# Reading a minibinder's interface with prefoldin subunit 2

The starting design is an 80-residue minibinder with three helices and a proline-rich tail, set against eukaryotic prefoldin subunit 2. All structures and binding outcomes here are computed, not measured.

Target sequence: MSSSTSKRPSDQELTQTYNTMKSELSSLAQKIGELETEADEHSLVVDTIAPLDGDRKCFRLVGGVLVERTVKEVLPALKTNQEGIRTVTTQLVQTYKKKEDEFMAFQKKYNIQVKQ

Starting binder: SKFFKRMVKKLDEKAPDINGMTPEEIIEEHEEIGEKVLEEIREELKEEDGLDEEEVEEEMKKLRRVMKLYLQYPPPPKNQ

Co-folded model of the target and the binder:
């Protein structure tokens, strides 16, 4: 049955797939960079607050409302947020590597030659 | 970063005793202090660190982002 042979998709279909994969990689890279910056910002604040006395007054701005807390109450939440950001970043890096491999395999499978 | 550490040092130097303040007073005081500190750092970036205007603006954007996060946790009071 010759319909089972691997026919090459049209040039239009290949171009659309190529651009979609490239766009996915670009979006992941941008998000990873944004999360890395956010994680670094959290690290700076954590390092500054962590040595303070646990009973020291702190305030959180929640939805435009200032809520009174203490260092020992806010530090764990801030560290949890930081850990969450880093966990998501690690997951996105793994996804990026997988998508990058798929993109390279796609280009090799269809012998795609793109300048740049 | 050294500019963030400089910012925190200036905030500590200007920190009021917040004990007994209302939430509204704390917000207003920290916003006023934050703007004074950012302006001092802006001048220092130009004069002491030799940054051009584009570099200064980029660093000021970064510092403003971190200051907003930091000021949710006000600086320690002086003379504790």
């Amino acid at each position: 049955m010759s319909s089972s042979t691997s026919k090459r998709p049209s040039d239009q279909e290949l171009t659309q797939t190529y651009n979609t994969m490239k766009s996915e990689l670009s979006s992941l890279a941008q998000k990873i960079g944004e999360l890395e910056t956010e994680a670094d910002e959290h690290s700076l604040v954590v390092d500054t607050i962590a040595p303070l006395d646990g009973d020291r007054k702190c305030f959180r701005l929640v939805g435009g409302v200032l809520v009174e807390r203490t260092v020992k109450e806010v530090l764990p939440a801030l560290k949890t947020n930081q850990e969450g950001i880093r966990t998501v970043t690690t997951q996105l890096v793994q996804t990026y590597k997988k998508k990058e491999d798929e993109f390279m395999a796609f280009q090799k499978k269809y012998n795609i030659q793109v300048k740049q | 970063s050294k500019f963030f550490k400089r910012m925190v040092k200036k905030l500590d130097e200007k920190a009021p005793d917040i004990n007994g303040m209302t939430p509204e007073e704390i917000i207003e005081e920290h916003e006023e202090i934050g703007e004074k500190v950012l302006e001092e750092i802006r001048e220092e970036l130009k004069e002491e660190d030799g940054l051009d205007e584009e570099e200064v603006e980029e660093e000021m954007k970064k510092l403003r982002r971190v200051m907003k996060l930091y000021l949710q946790y006000p600086p320690p009071p002086k003379n504790q």

In the binder's first helix, Phe4 and Val8 rest on target Leu44 and Thr48. From its third helix, Arg65 forms a salt bridge with target Glu41, Val66, Leu69 and Tyr70 line the same target helix, and Tyr73 meets target Arg60, Val74 and Leu78. Binder Ile18, Ile26 and Pro74 touch the target's strands, while Pro76 lies against target Arg56.

Each candidate carries edits to the parent, the best design so far.

## Candidate 1

Up, down or flat: how do R65L, L69I and Y70L affect predicted binding? Down.

The candidate has no reliable docked position. All the edits fall in the third helix: Leu65 cannot pair its charge with target Glu41 as arginine does, and Ile69 and Leu70 reshape the surface facing target Val45. Any of them could be responsible.

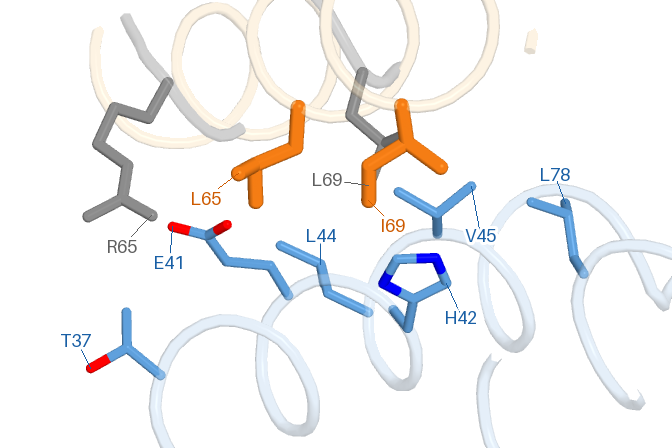
L69I and R65L near target Glu41, His42 and Val45, with old side chains gray, new ones orange and target residues blue. Each close-up shows one of several predicted models, with close polar atoms joined by dashes; the text follows the consensus of the predictions, so the two can differ.

## Candidate 2

Weaker or stronger: the modelled binding with S1M, P23L and V66H? Weaker.

Its placement becomes uncertain. Binder Ser1, at the N-terminus, and Pro23, in the second helix, only graze the target, whereas Val66 sits against target Glu41. A bulkier, polar histidine may fit poorly there, though that edit is not isolated.

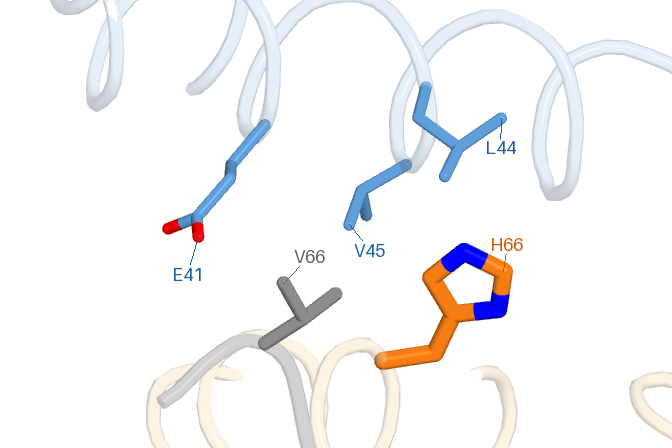
V66H beside target Glu41, Leu44 and Val45.

## Candidate 3

How would F4L, P74S and P76Y change predicted engagement with the target? They leave it about the same.

Binder Leu4 keeps the contact with target Leu44. In the tail, Ser74 trades packing on target Phe59 for a backbone hydrogen bond to it. Tyr76 covers Phe59 and hydrogen-bonds through its backbone to target Arg56 and Lys57. These additions bring no net gain, so the starting design remains the parent.

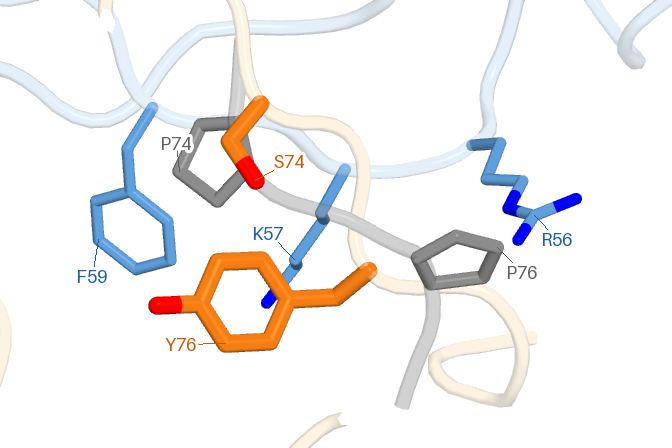
P76Y and P74S by target Arg56, Lys57 and Phe59, with the old binder laid onto the new pose.

## Candidate 4

Does predicted binding go up, go down or stay flat with F4M, Y73D and P74E? It goes down.

No convincing complex emerges. Asp73 puts a short, charged group where tyrosine meets target Val74 and Leu78, and Glu74 adds another charge by target Phe59. Shielding charges from water is costly, which may matter more than the hydrophobic swap at binder position 4.

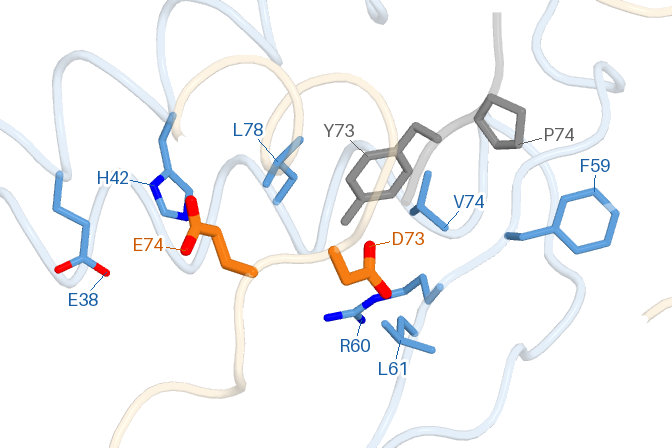
Y73D and P74E near target Phe59, Arg60 and Leu78, laid onto the parent's pose.

## Candidate 5

Is the binder with I27V, Y73K and P76G predicted to be weaker or stronger? Weaker.

The model cannot place it confidently. Binder Ile27, in the second helix, has no consistent target contact to lose. Lys73 brings a positive charge toward target Arg60 and its hydrophobic neighbors, while Gly76 loosens the tail. Either could contribute.

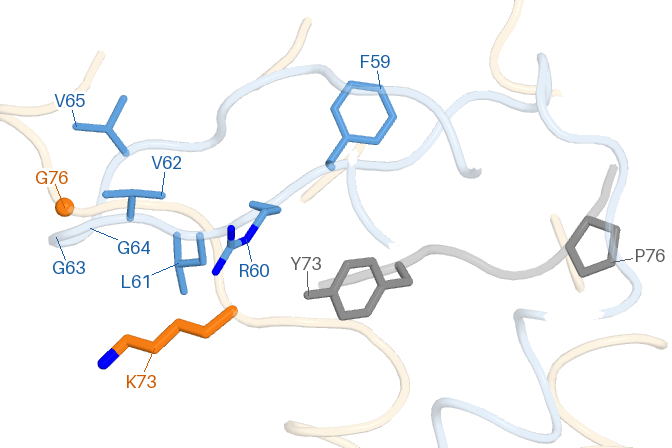
Y73K and P76G with target Phe59, Arg60 and Leu61, laid onto the parent's pose.

## Candidate 6

How would P76L change the binder's computed engagement? It strengthens it, and this candidate becomes the parent.

Binder Pro76 simply rests on target Arg56. Leu76 hydrogen-bonds through its backbone to Arg56 and Lys57 and packs against target Lys57 and Phe59. Binder Pro74 also gains a backbone bond with Phe59, and Pro75 reaches target Leu52.

Proline lacks an amide hydrogen, so replacing it plausibly helps the tail pair with the target's strand. Tyr76 makes similar bonds in candidate 3 without a gain, so the side chain or the accompanying edits probably matter too.

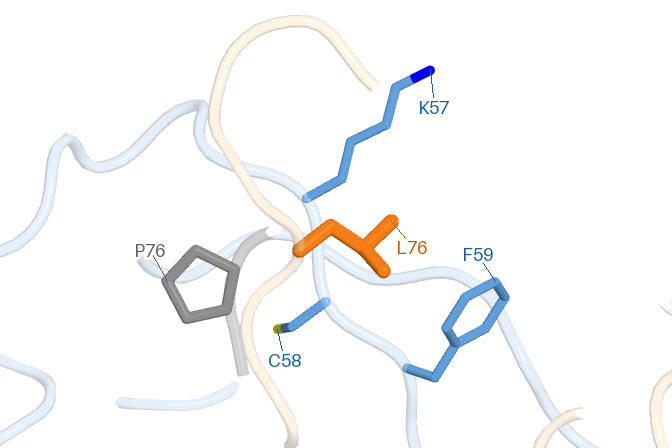
P76L along target Lys57, Cys58 and Phe59, with the old binder laid onto the new pose.

## Candidate 7

Up, down or flat: what do F4K, P75S and L76F do to predicted binding? Sharply down.

The binding pose is no longer dependable. Lys4 introduces charge where phenylalanine covers target Leu44, Val45 and Thr48. In the tail, Ser75 offers target Leu52 less nonpolar surface, and Phe76 adds bulk along the strand. Their effects cannot be separated.

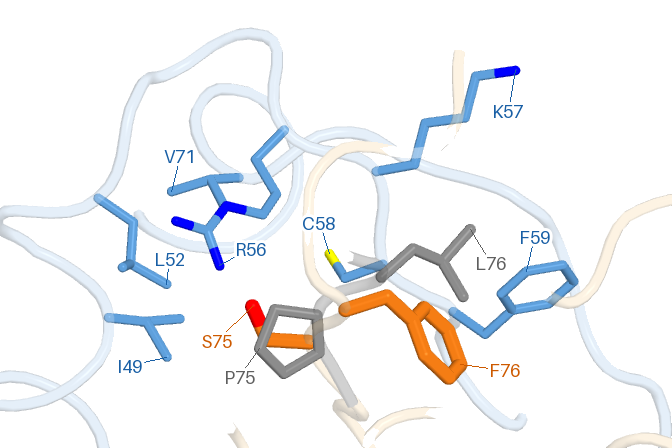
L76F and P75S near target Leu52, Lys57 and Phe59.

## Candidate 8

Weaker or stronger: the modelled binding with Y73V? Neither, so the parent stays.

At the end of the third helix, valine still reaches target Arg60, Val74 and Leu78, although binder Ile18 loses touch with target Phe59. In this parent, a branched hydrophobic side chain appears able to stand in for the aromatic ring.

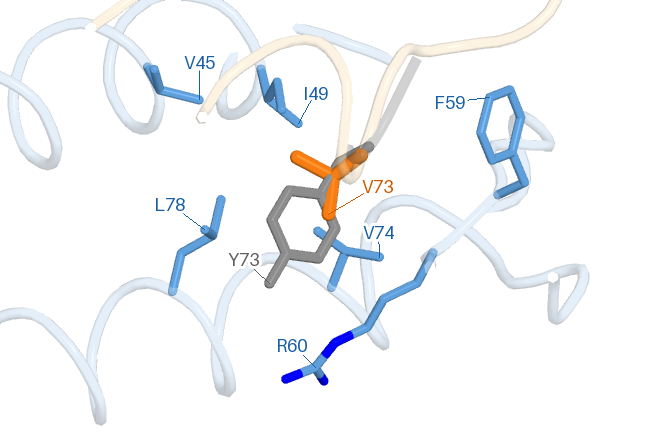
Y73V among target Arg60, Val74 and Leu78.

## Candidate 9

How would I18N, R65F and P77E change predicted engagement? They weaken it greatly.

The candidate finds no trustworthy position. Phe65 cannot form the salt bridge with target Glu41, and Asn18 makes a loop contact with target Phe59 polar. Glu77 replaces a tail proline that only brushes target Arg56. The first two edits are likelier causes, but neither is tested alone.

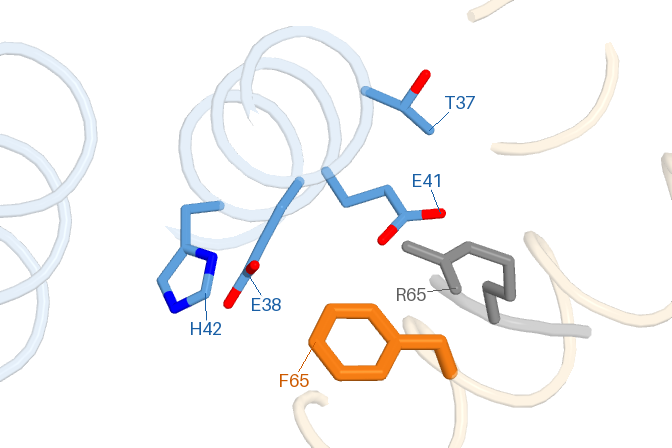
R65F near target Glu38, Glu41 and His42.

## Candidate 10

Does predicted binding go up, go down or stay flat with Q72L, Y73E and P75L? It goes far down.

The docking is again uncertain. Binder Gln72 bonds to target Leu61 through its backbone, which leucine could also do, and Leu75 keeps a nonpolar group for target Leu52. Suspicion falls on Glu73, since every candidate with a charge there fares worse, albeit always alongside other edits.

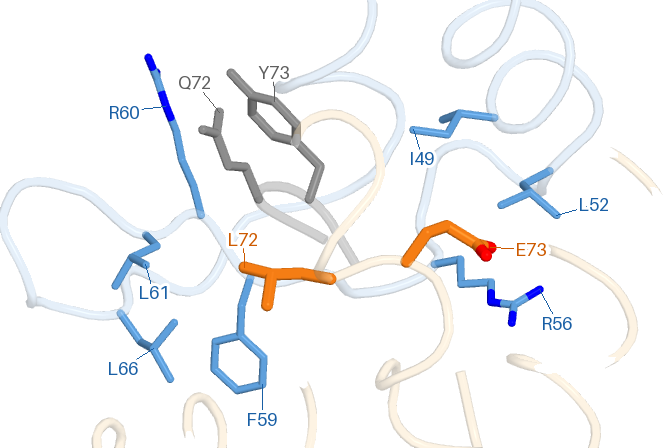
Y73E and Q72L near target Phe59, Arg60 and Leu61, laid onto the parent's pose.

## Candidate 11

Is the binder with F4Y, V66F and L76P predicted to be weaker or stronger? Much weaker.

No clear pose survives. Restoring binder Pro76 undoes the edit that brought backbone pairing with target Lys57, so it probably explains some of the loss. Tyr4 adds a hydroxyl near target Leu44, and Phe66 may crowd target Glu41.

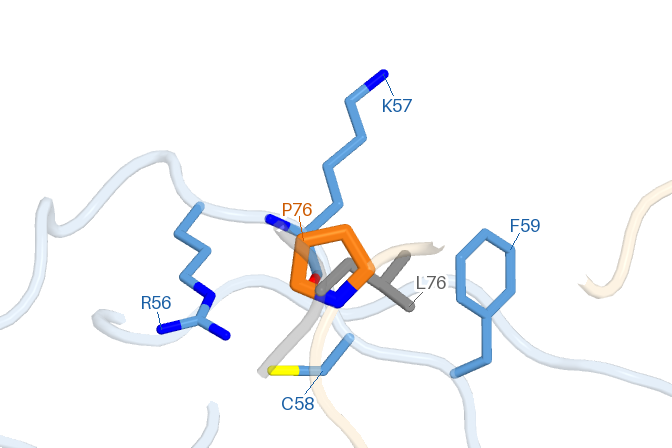
L76P beside target Arg56, Lys57 and Phe59.

## Candidate 12

How would I18L, R65T and P74K change computed engagement? They strengthen it greatly, giving a new parent.

Binder Leu18 loses the loop's contact with target Phe59, and Thr65 exchanges the salt bridge to target Glu41 for a hydrogen bond. Lys74 keeps proline's packing and backbone bond with Phe59. Elsewhere, binder His30 meets Phe59, Tyr73 hydrogen-bonds to target Arg60, and Pro75 reaches target Cys58.

Removing another proline may let the tail settle better, but the contacts do not show which edit earns the gain.

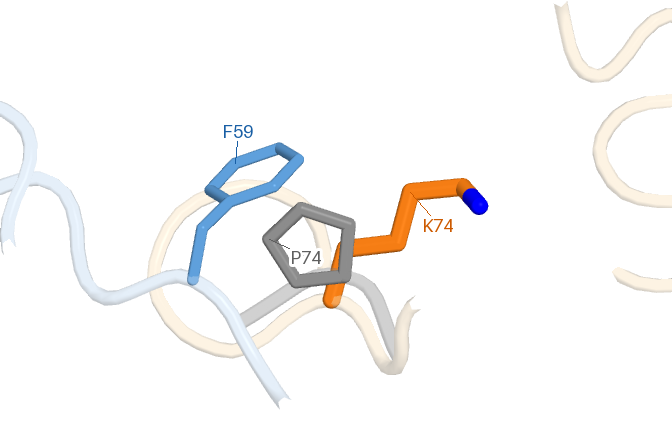
P74K next to target Phe59.

## Candidate 13

Up, down or flat: how does Y73A affect predicted binding? Steeply down.

Binder Tyr73 packs against target Arg60, Val74 and Leu78 and hydrogen-bonds to Arg60, whereas alanine only skims the site. Binder Gln72 also loses its backbone bond with target Leu61, and Pro75 leaves target Cys58. Since valine is tolerated in an earlier parent, the likely need is more nonpolar bulk than a methyl group supplies.

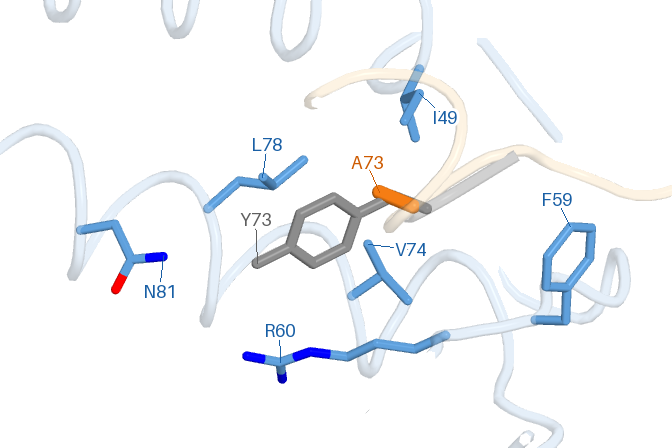
Y73A facing target Arg60, Val74 and Leu78.

## Candidate 14

Weaker or stronger: the modelled binding with P75I? Much weaker.

Isoleucine keeps this tail position's contacts with target Ile49, Leu52 and Cys58 and adds Arg56, while binder Phe4 and Leu18 gain packing. However, binder His30 leaves target Phe59, Tyr73 loses its hydrogen bond to target Arg60, and Leu76 leaves Cys58. The edit may shift this parent's fit, though the contacts hardly explain so large a drop.

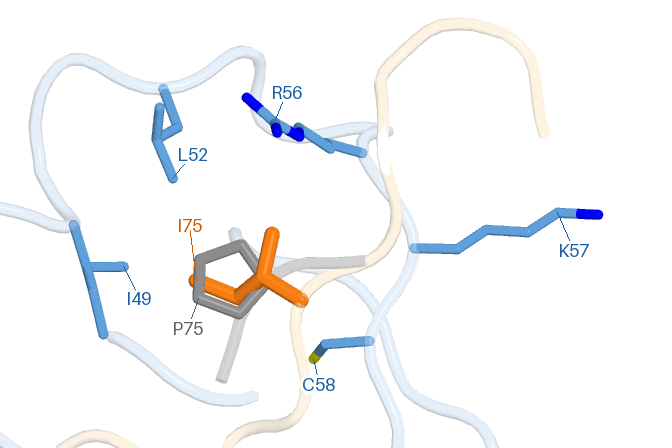
P75I among target Ile49, Leu52, Arg56 and Cys58.

## Candidate 15

How would L69Q, P77D and Q80H change predicted engagement? They weaken it severely.

The complex cannot be modelled with confidence. Binder Pro77 and Gln80 have only glancing contacts from the tail, but Leu69, in the third helix, lies against target Glu41, His42 and Val45. A polar glutamine on that surface is the likeliest culprit, though it is not isolated.

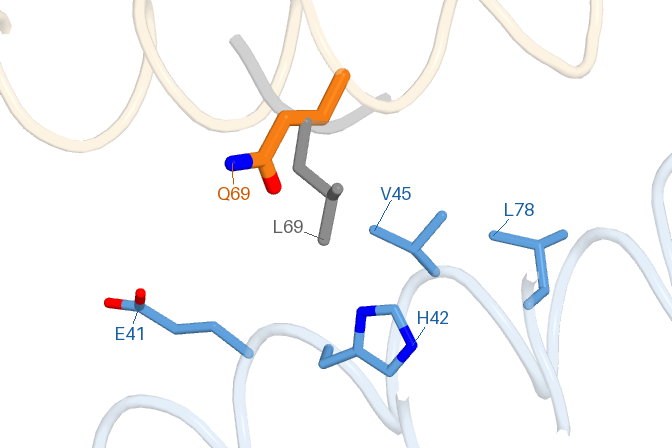
L69Q near target Glu41, His42 and Val45.

## Candidate 16

Does predicted binding go up, go down or stay flat with L18V, T65R and V66L? It goes up, and the candidate takes over as parent.

Binder Arg65 restores the salt bridge with target Glu41. Leu66 keeps valine's contact with Glu41 and extends to target Leu44, although binder Tyr70 loses target Val45. Val18, like leucine before it, makes no lasting target contact. Charge pairing and a longer nonpolar reach could both help.

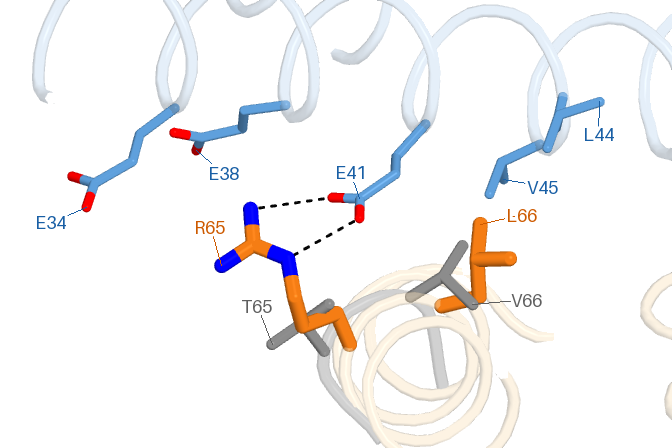
V66L and T65R by target Glu38, Glu41 and Leu44.

## Candidate 17

Is this parent predicted to bind more weakly or more strongly with P75I? Neither, and the edit is not kept.

Binder Ile75 gives up target Ile49 and Leu52, keeps Cys58 and gains Arg56, while binder Lys74 picks up target Leu66. The contrast with candidate 14 suggests that this edit's cost depends on the rest of the binder.

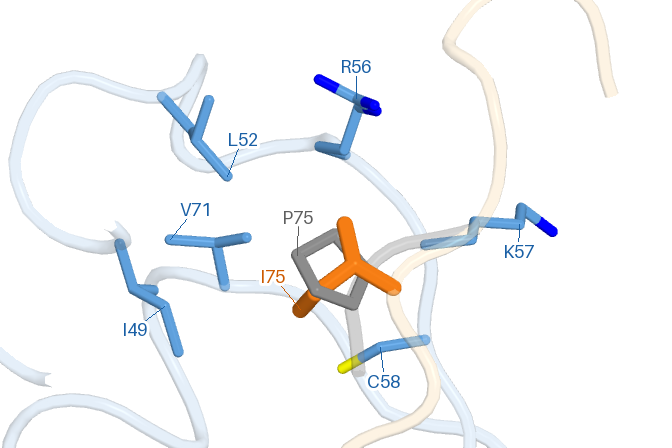
P75I with target Ile49, Leu52, Arg56 and Cys58.

## Candidate 18

How would L66R, K74R and L76A change computed engagement? They weaken it.

Binder Arg66 still meets target Glu41 and Leu44, and Arg74 and Ala76 preserve the backbone pairing. Binder Tyr70 regains target Val45, but farther along the tail Lys78 leaves target Arg56 and Gln80 loses its bond to target Lys57. A looser tail end or a charge beside Leu44 may be responsible.

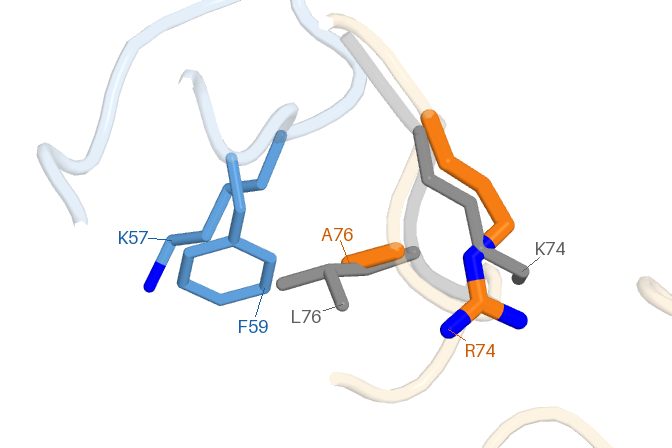
L76A and K74R beside target Lys57 and Phe59.

## Candidate 19

Up, down or flat: how do H30A, P75I and P77V affect predicted binding? Far down.

Position 30, in the second helix, has no regular target contact before or after. The tail appears to slip along the strand: binder Ile75 takes over the backbone bond to target Phe59 from Lys74, Val77 packs on Phe59, and Leu76 loses its bonds to target Arg56 and Lys57. A new salt bridge from binder Asp12 to Arg56 does not compensate. Replacing both remaining prolines in this stretch may permit the slip.

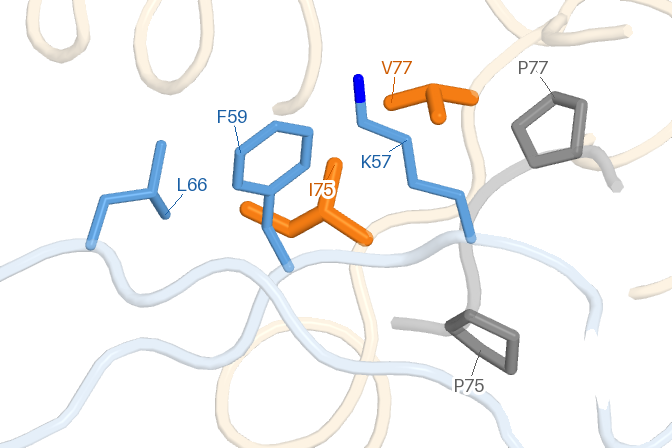
P75I and P77V near target Lys57 and Phe59, with the old binder laid onto the new pose.

## The resulting design

Candidate 16 is the best overall, with a confidently modelled interface and far better predicted binding than the start. Its net edits are I18V, V66L, P74K and P76L.

Final binder: SKFFKRMVKKLDEKAPDVNGMTPEEIIEEHEEIGEKVLEEIREELKEEDGLDEEEVEEEMKKLRRLMKLYLQYKPLPKNQ

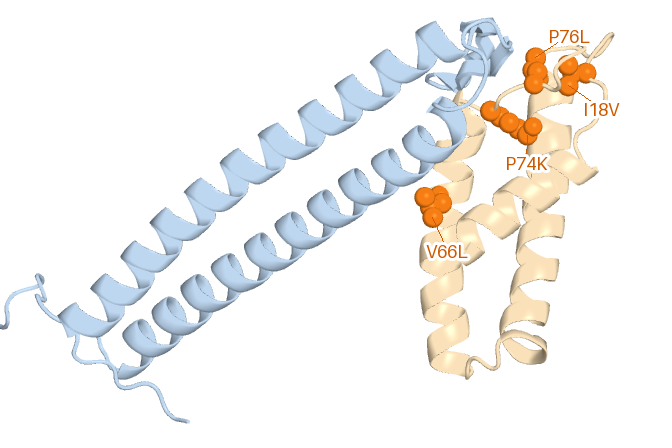
The whole final complex, with the target pale blue, the binder pale orange and side chains that differ from the start as orange spheres.

## What this target wants

Along the target helix from Glu41 to Ile49, the predictions favor nonpolar cover from binder Phe4, Val8, Leu66, Leu69 and Tyr70. Binder position 65 does well with a hydrogen-bonding or charged partner for target Glu41, either threonine or arginine. Position 73 needs hydrophobic bulk against target Val74 and Leu78, supplied by tyrosine or, in one parent, valine.

Along target Arg56 to Leu61, the predictions favor backbone pairing from binder Gln72, Lys74 and Leu76, with Pro75 tucked against target Ile49, Leu52 and Cys58. Leucine at 76 is the only gain traced to a single edit.

They disfavor proline at binder position 76, alanine at 73 and, depending on the parent, isoleucine at 75. On less direct evidence from combined edits, they also argue against charge at 4 or 73, a polar side chain at 69, a nonpolar one at 65, and replacing Pro75 and Pro77 together.